A site that mixes charged side chains, aromatic and aliphatic groups and exposed backbone poses a chemical problem: a binder has to cover the nonpolar surface without leaving buried polar groups unpaired. The target here, a GIY-YIG domain-containing protein, presents such a site to a nanobody. All structures and binding outcomes are predicted from modeled complexes, and none is measured.

Target sequence: MQKEYSVYMMTNERNTVIYTGVTNDLERRVYEHKQKITKGFTRRYNICKLIYTEYFSDINEAIAREKQIKAGSRKNKEQLIRDFNPKWKDLSDAL

Starting nanobody: EVQLVESGGGLVQPGGSLTLSCAASGFSSKMIYAAWYRQAPGKKRELVAGIYGSSDTYYMDSVKGRFTISRDNAKNSVYLQMNSLRAEDTAVYYCATQRRGGGLDDEGSYDLWGQGTLVTVSS

Predicted starting complex, target first:
């Protein structure tokens, strides 16, 4: 089985705070955020909905993409989300 | 090798039914966005049905009520149940998924495609 990496965005219930991350196990990482097992920013701001994903087979591409998205404005992140998930639904139910 | 593997196509009489299957091969990431497209001879490829998230679905008008898209996350598979088949449903059917962003009805954003499975509806 080929290794896979995900660049993802998650948000709080009211869609006011966007968190960007990269992981080699998206389902587990999303579970950890929802259970508030992780510390720091995502726990502090109740990050709970998966709203965007991109999959990569190359870790260097995934890290570069994560950095690109993090460096972007909120408006840039919202554009990606509008195209991918216009209703801002929690996508974790499909994991 | 990363691919989508389609099955279930064949020859069927008008009014008949077929179930198409699409299974992920060589990767374990879930197909959060998946779609069936079809292309009849001499026609542009068209979106037939799509699924995203747990239950959000789209159907082209001519198949609503006859076709049902579904997914089985445990098997990382997507299905198209086709009922009340008509001659105009004859086409090669393709499964596709988005791994790198884009919208459900944006064909250009589907970056992994199956090889296609032929459905022929003929008396």
């Amino acid at each position: 089985m080929q290794k896979e990496y995900s660049v993802y965005m998650m948000t709080n219930e009211r869609n006011t705070v966007i968190y960007t991350g990269v992981t080699n196990d998206l389902e587990r990482r999303v579970y950890e955020h929802k259970q508030k097992i992780t510390k720091g920013f995502t726990r502090r701001y109740n990050i709970c909905k998966l709203i965007y994903t991109e999959y990569f087979s190359d870790i260097n591409e995934a890290i570069a993409r994560e950095k690109q998205i993090k460096a972007g404005s909120r408006k840039n992140k919202e554009q990606l989300i509008r195209d991918f998930n216009p209703k801002w639904k929690d996508l974790s139910d499909a994991l | 090798e990363v691919q989508l593997v389609e099955s279930g196509g064949g020859l069927v009489q008008p009014g008949g039914s077929l179930t198409l299957s699409c299974a992920a091969s060589g990767f374990s990431s879930k197909m959060i966005y998946a779609a069936w497209y079809r292309q009849a001879p001499g026609k542009k490829r068209e979106l037939v049905a799509g699924i995203y998230g747990s239950s959000d679905t789209y159907y082209m008008d001519s198949v609503k009520g006859r076709f049902t898209i579904s997914r089985d996350n445990a098997k990382n598979s997507v299905y198209l149940q086709m009922n009340s088949l008509r001659a105009e449903d004859t086409a090669v059917y393709y499964c596709a998924t988005q791994r790198r962003g884009g919208g459900l009805d944006d064909e250009g954003s589907y970056d992994l495609w199956g090889q296609g499975t032929l459905v022929t509806v003929s008396s």

Numbering is sequential along each chain and follows no antibody scheme. Every edit is in the binder, and each mutant is compared with the template, the best design so far.

R99H alters a CDR3 arginine that forms a salt bridge with target E4 and lies against target Y55, pairing with its backbone. The edit is predicted to hurt binding. The mutant cannot be placed reliably, but a shorter, mostly neutral histidine probably replaces neither the reach nor the charge of arginine.

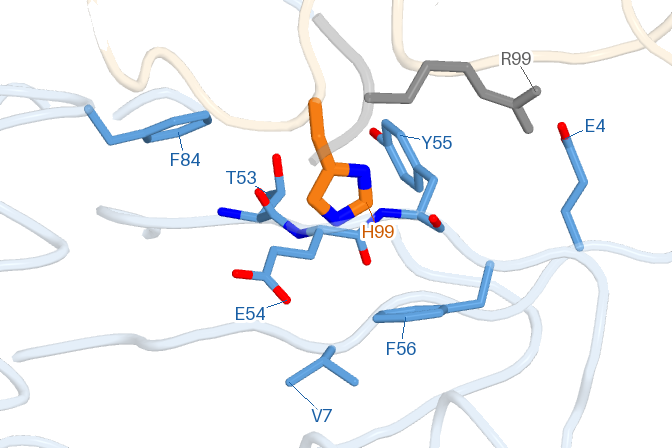
R99H laid onto the template's pose near target E4, Y55 and F56, with the old side chain gray, the new one orange and target residues blue. Only one of the repeated predictions is pictured each time, with dashes for its possible hydrogen bonds; only those that persist from model to model count as bonds in the text.

G26A adds a methyl group to a CDR1 glycine that only grazes target M1 and Q2. The predicted verdict is a greatly impaired binder. Its pose is uncertain, and such light contacts do not explain the loss. The loop may need a backbone shape that favors glycine.

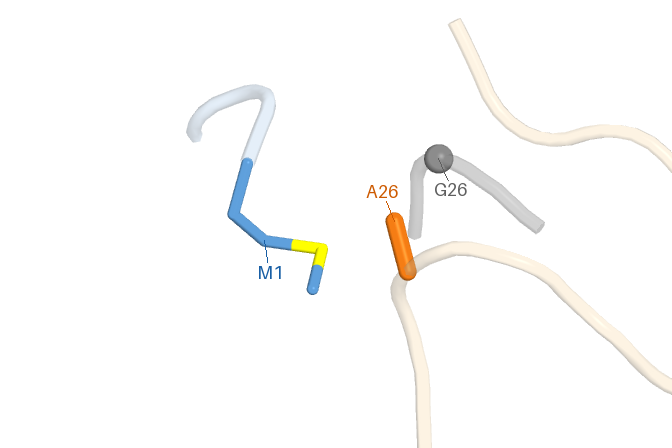
G26A laid onto the template's pose beside target M1.

R100I replaces a CDR3 arginine that hydrogen-bonds to the backbone of target Y55, rests on target F56 and forms a salt bridge with target E61. The modeled advantage goes to the template by a wide margin. No dependable pose emerges. Isoleucine offers nonpolar surface, but its side chain can make neither polar interaction, which likely accounts for the loss.

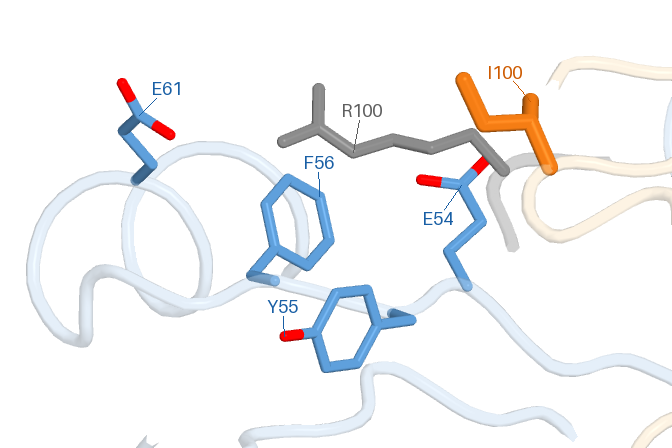
R100I with target Y55, F56 and E61.

R100N puts a neutral amide in place of the same arginine, the partner of target Y55, F56 and E61. The interface is expected to be less stable. The new contacts are unresolved, although asparagine, while able to hydrogen-bond, presumably lacks the length and charge to engage target E61 as well.

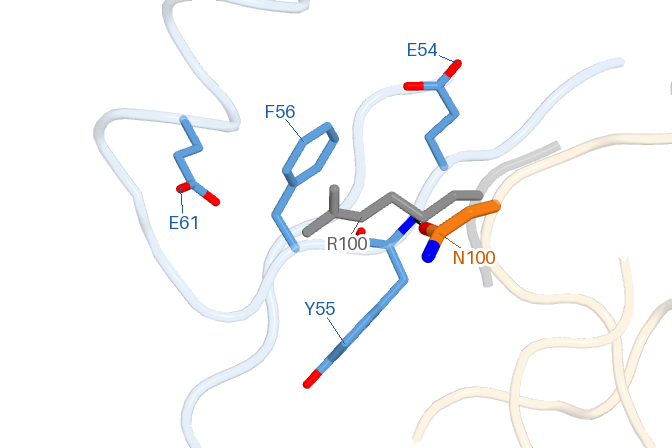
R100N with target Y55, F56 and E61.

G53V enlarges a CDR2 glycine in faint contact with target A94. In the prediction, this hurts binding. The mutant has no trustworthy placement; a branched side chain may crowd the target or strain the loop.

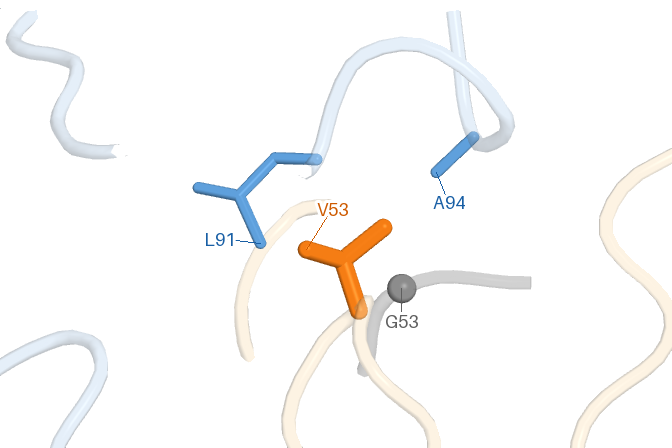
G53V near target L91 and A94.

S28P changes a CDR1 serine whose backbone hydrogen-bonds to target E4. The computed result is an impaired binder. Its geometry remains uncertain, but proline has no backbone NH and restricts the loop, either of which could disrupt that bond.

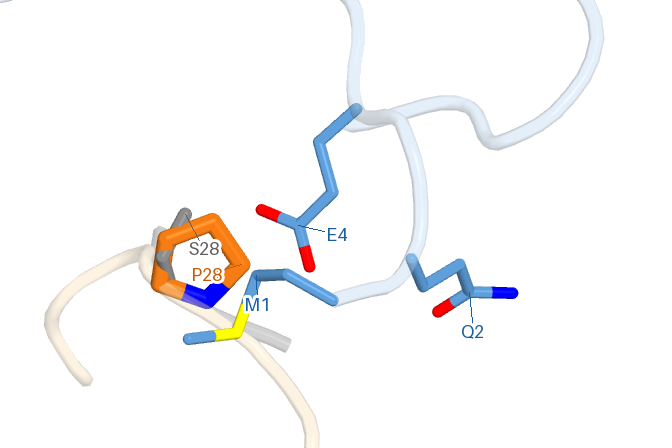
S28P near target M1, Q2 and E4.

R99A trims the arginine that meets target E4 and Y55 to a methyl group. Predicted binding strongly favors the template. No new contacts can be assigned. The loss exceeds that with histidine, suggesting that side-chain bulk counts here, perhaps alongside charge.

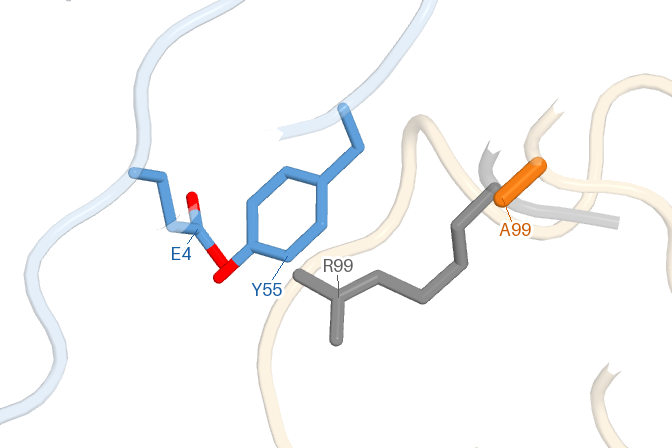
R99A with target E4 and Y55.

G102F places an aromatic ring on a CDR3 glycine that brushes target D83 and F84. The modeled interface is less stable, and the pose is poorly defined. The ring may lack room, or it may disturb the neighboring backbone bond between binder G103 and target D83.

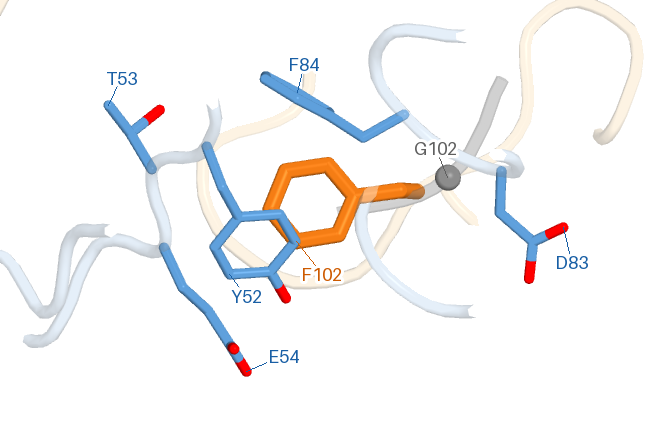
G102F near target Y52, D83 and F84.

R100S substitutes a small hydroxyl side chain for the arginine that spans target Y55, F56 and E61. The edit is predicted to hurt binding severely, and it yields no reliable complex. Nonpolar, amide and hydroxyl replacements all fall short, which points to a need for arginine's combination of length and positive charge.

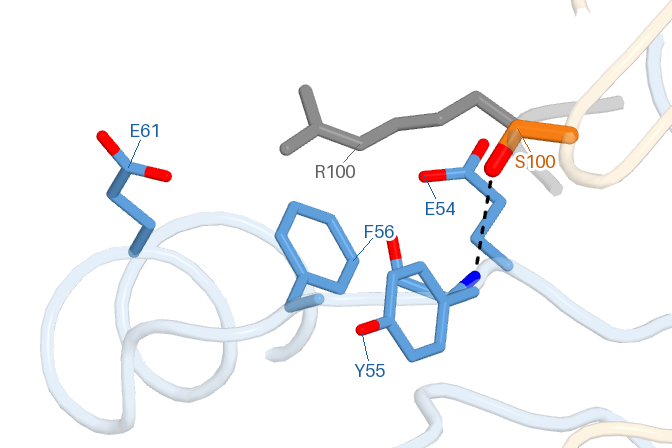
R100S with target Y55, F56 and E61.

S54A removes the hydroxyl from a CDR2 serine lying against target D93. The predicted verdict is a roughly equivalent binder, so the starting design remains the template. Alanine keeps the contact, suggesting that the hydroxyl is dispensable. Binder I32 also reaches target T53, and binder N73 gains a hydrogen bond to the backbone of target D93 and packing against target A94, without evident net benefit.

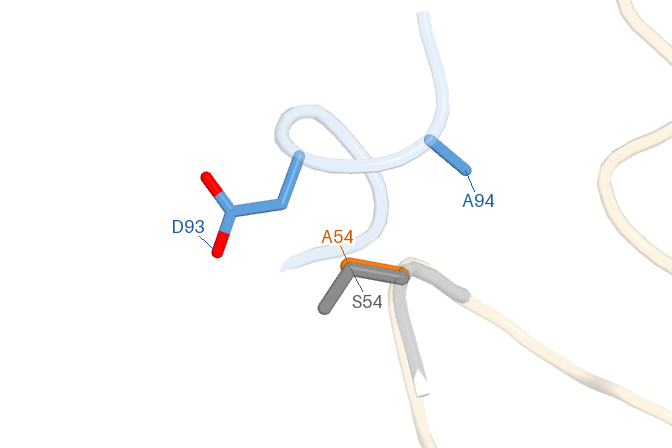
S54A beside target D93 and A94.

S29Y replaces a CDR1 serine that touches target Y55 and hydrogen-bonds to target E4 through both backbone and side chain. The modeled advantage goes to the mutant, which becomes the template. Tyrosine keeps the backbone bond, gives up the side-chain bond and lies against both target residues, so broader packing plausibly outweighs the lost bond. Elsewhere, binder I32 loses contact with target A94, while binder N73 gains the same contacts as in S54A, where they bring no clear benefit.

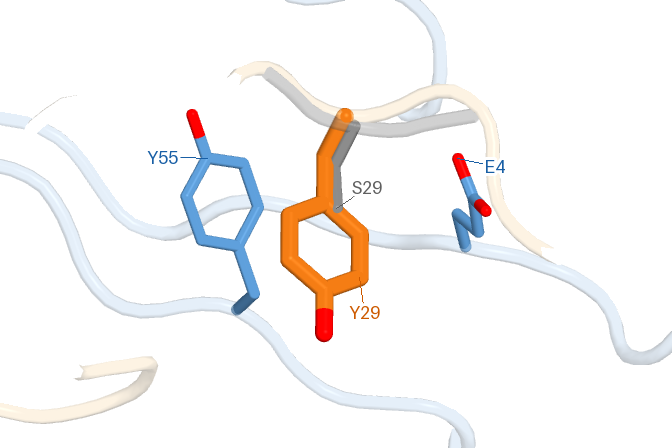
S29Y with target E4 and Y55.

D56S neutralizes a CDR2 aspartate that, in this template, forms salt bridges with target K87 and K89 and leans on the latter. The interface is predicted to be far less stable. The mutant's contacts are uncertain, but a hydroxyl is probably a poor substitute for a negative charge beside these lysines.

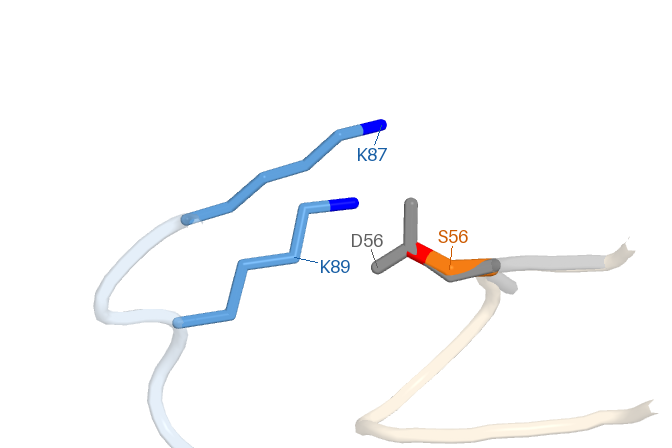
D56S laid onto the template's pose near target K87 and K89.

G53N introduces an amide at the glycine that now lightly touches target L91 and A94. The edit is expected to weaken binding greatly, and no pose is well supported. Valine also loses here, on the earlier template, so the obstacle is more likely space or backbone shape than polarity.

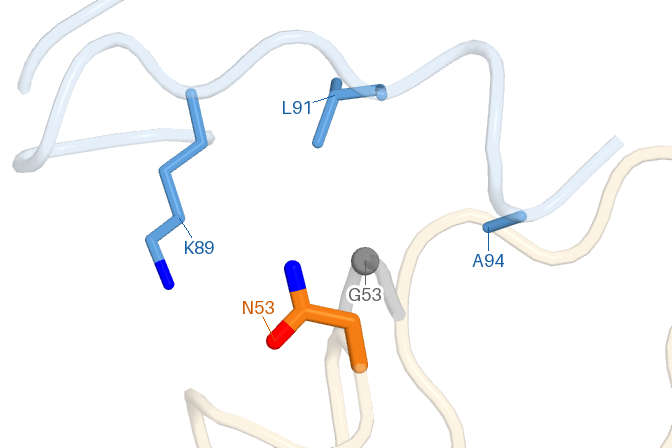
G53N laid onto the template's pose near target K89, L91 and A94.

D56I exchanges the aspartate paired with target K87 and K89 for a branched hydrocarbon. The computed verdict is a much poorer binder, again without a reliable placement. Since serine and isoleucine both lose heavily, the missing charge is the simplest explanation.

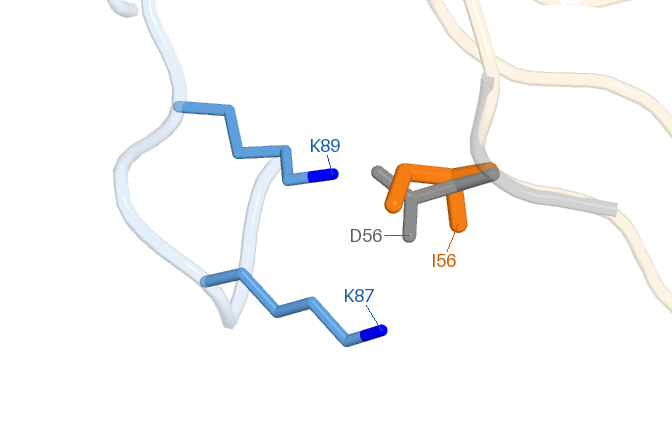
D56I laid onto the template's pose near target K87 and K89.

Y52L changes a CDR2 tyrosine that only skims target N85, P86 and K87 in the template. Predicted binding favors the mutant, and the edit is carried forward. Leucine settles against target F84, N85 and L91, and probably fits this largely nonpolar patch better than the longer ring. Binder K30 gains a backbone hydrogen bond to target Y55, and binder I32 regains target A94. The improvement comes even though binder Y33 loses its hydrogen bonds to the backbone of target F84 and N85, and binder D56 its salt bridge with target K89.

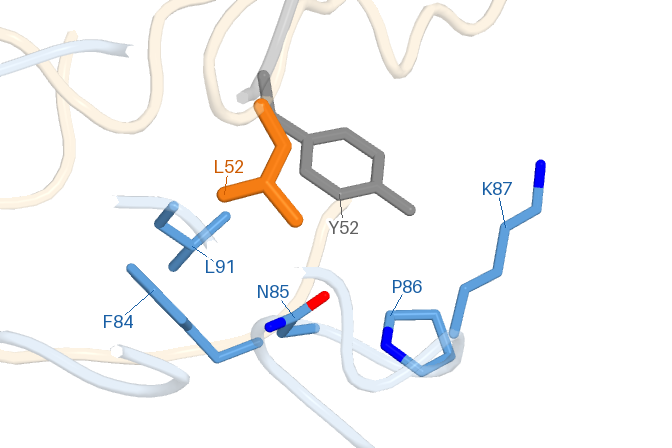
Y52L among target F84, N85, P86, K87 and L91.

Y33V shrinks a CDR1 tyrosine that now simply rests against target F84. The modeled interface is more stable, and this mutant becomes the template. Valine touches the same residue, so the contacts do not explain the gain. With the tyrosine's hydrogen bonds already gone, a compact nonpolar group may be easier to accommodate.

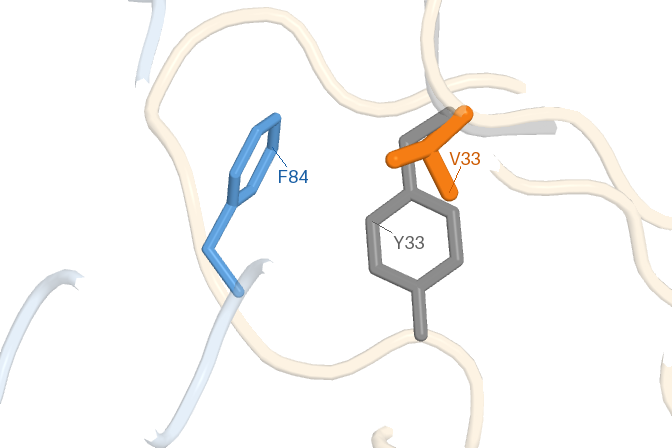
Y33V beside target F84.

S28T adds a methyl group to the CDR1 serine that now hydrogen-bonds to target E4 through both backbone and side chain. The edit is predicted to be about neutral for binding and is not carried forward. Threonine preserves both bonds, probably because, unlike proline, it retains a backbone NH and a hydroxyl.

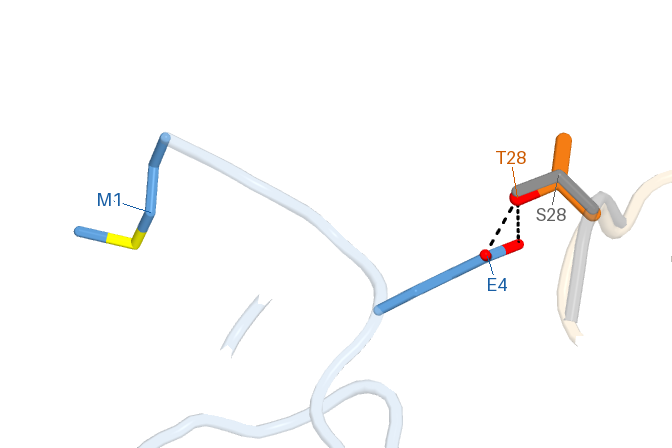
S28T near target M1 and E4.

The best design of the series is S29Y+Y33V+Y52L, which has a confidently modeled interface and is predicted to bind far better than the start.

Its sequence: EVQLVESGGGLVQPGGSLTLSCAASGFSYKMIVAAWYRQAPGKKRELVAGILGSSDTYYMDSVKGRFTISRDNAKNSVYLQMNSLRAEDTAVYYCATQRRGGGLDDEGSYDLWGQGTLVTVSS

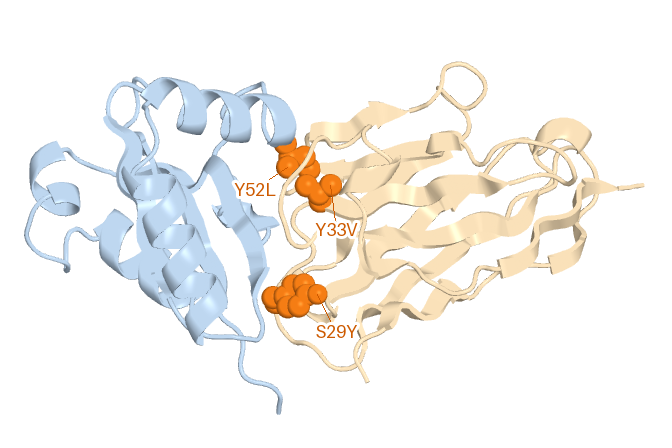
The whole final complex, with the target pale blue, the binder pale orange and the side chains of S29Y+Y33V+Y52L as orange spheres.

Against this target, the predictions favor complementary charges around closely fitted nonpolar contacts. Binder R100 supplies a long, positive side chain for target F56 and E61, and binder D56 a negative one beside target K87 and K89. Arginine is also preferred at binder position 99, although its contact in the final model is a backbone pairing with target Y55. Aliphatic side chains at binder I32, V33 and L52 together cover target F84, L91 and A94, while an aromatic ring at binder position 29 lies against target E4 and Y55. Backbone hydrogen bonds further tie binder S28 and Y29 to target E4, and binder G103 to target D83.

Within the binder, the predictions accept serine or threonine at position 28 and serine or alanine at 54. They disfavor proline at 28, neutral replacements for D56, shorter neutral replacements for R99 and R100, and added side chains at G26, G53 and G102, even though those glycines make little contact with the target.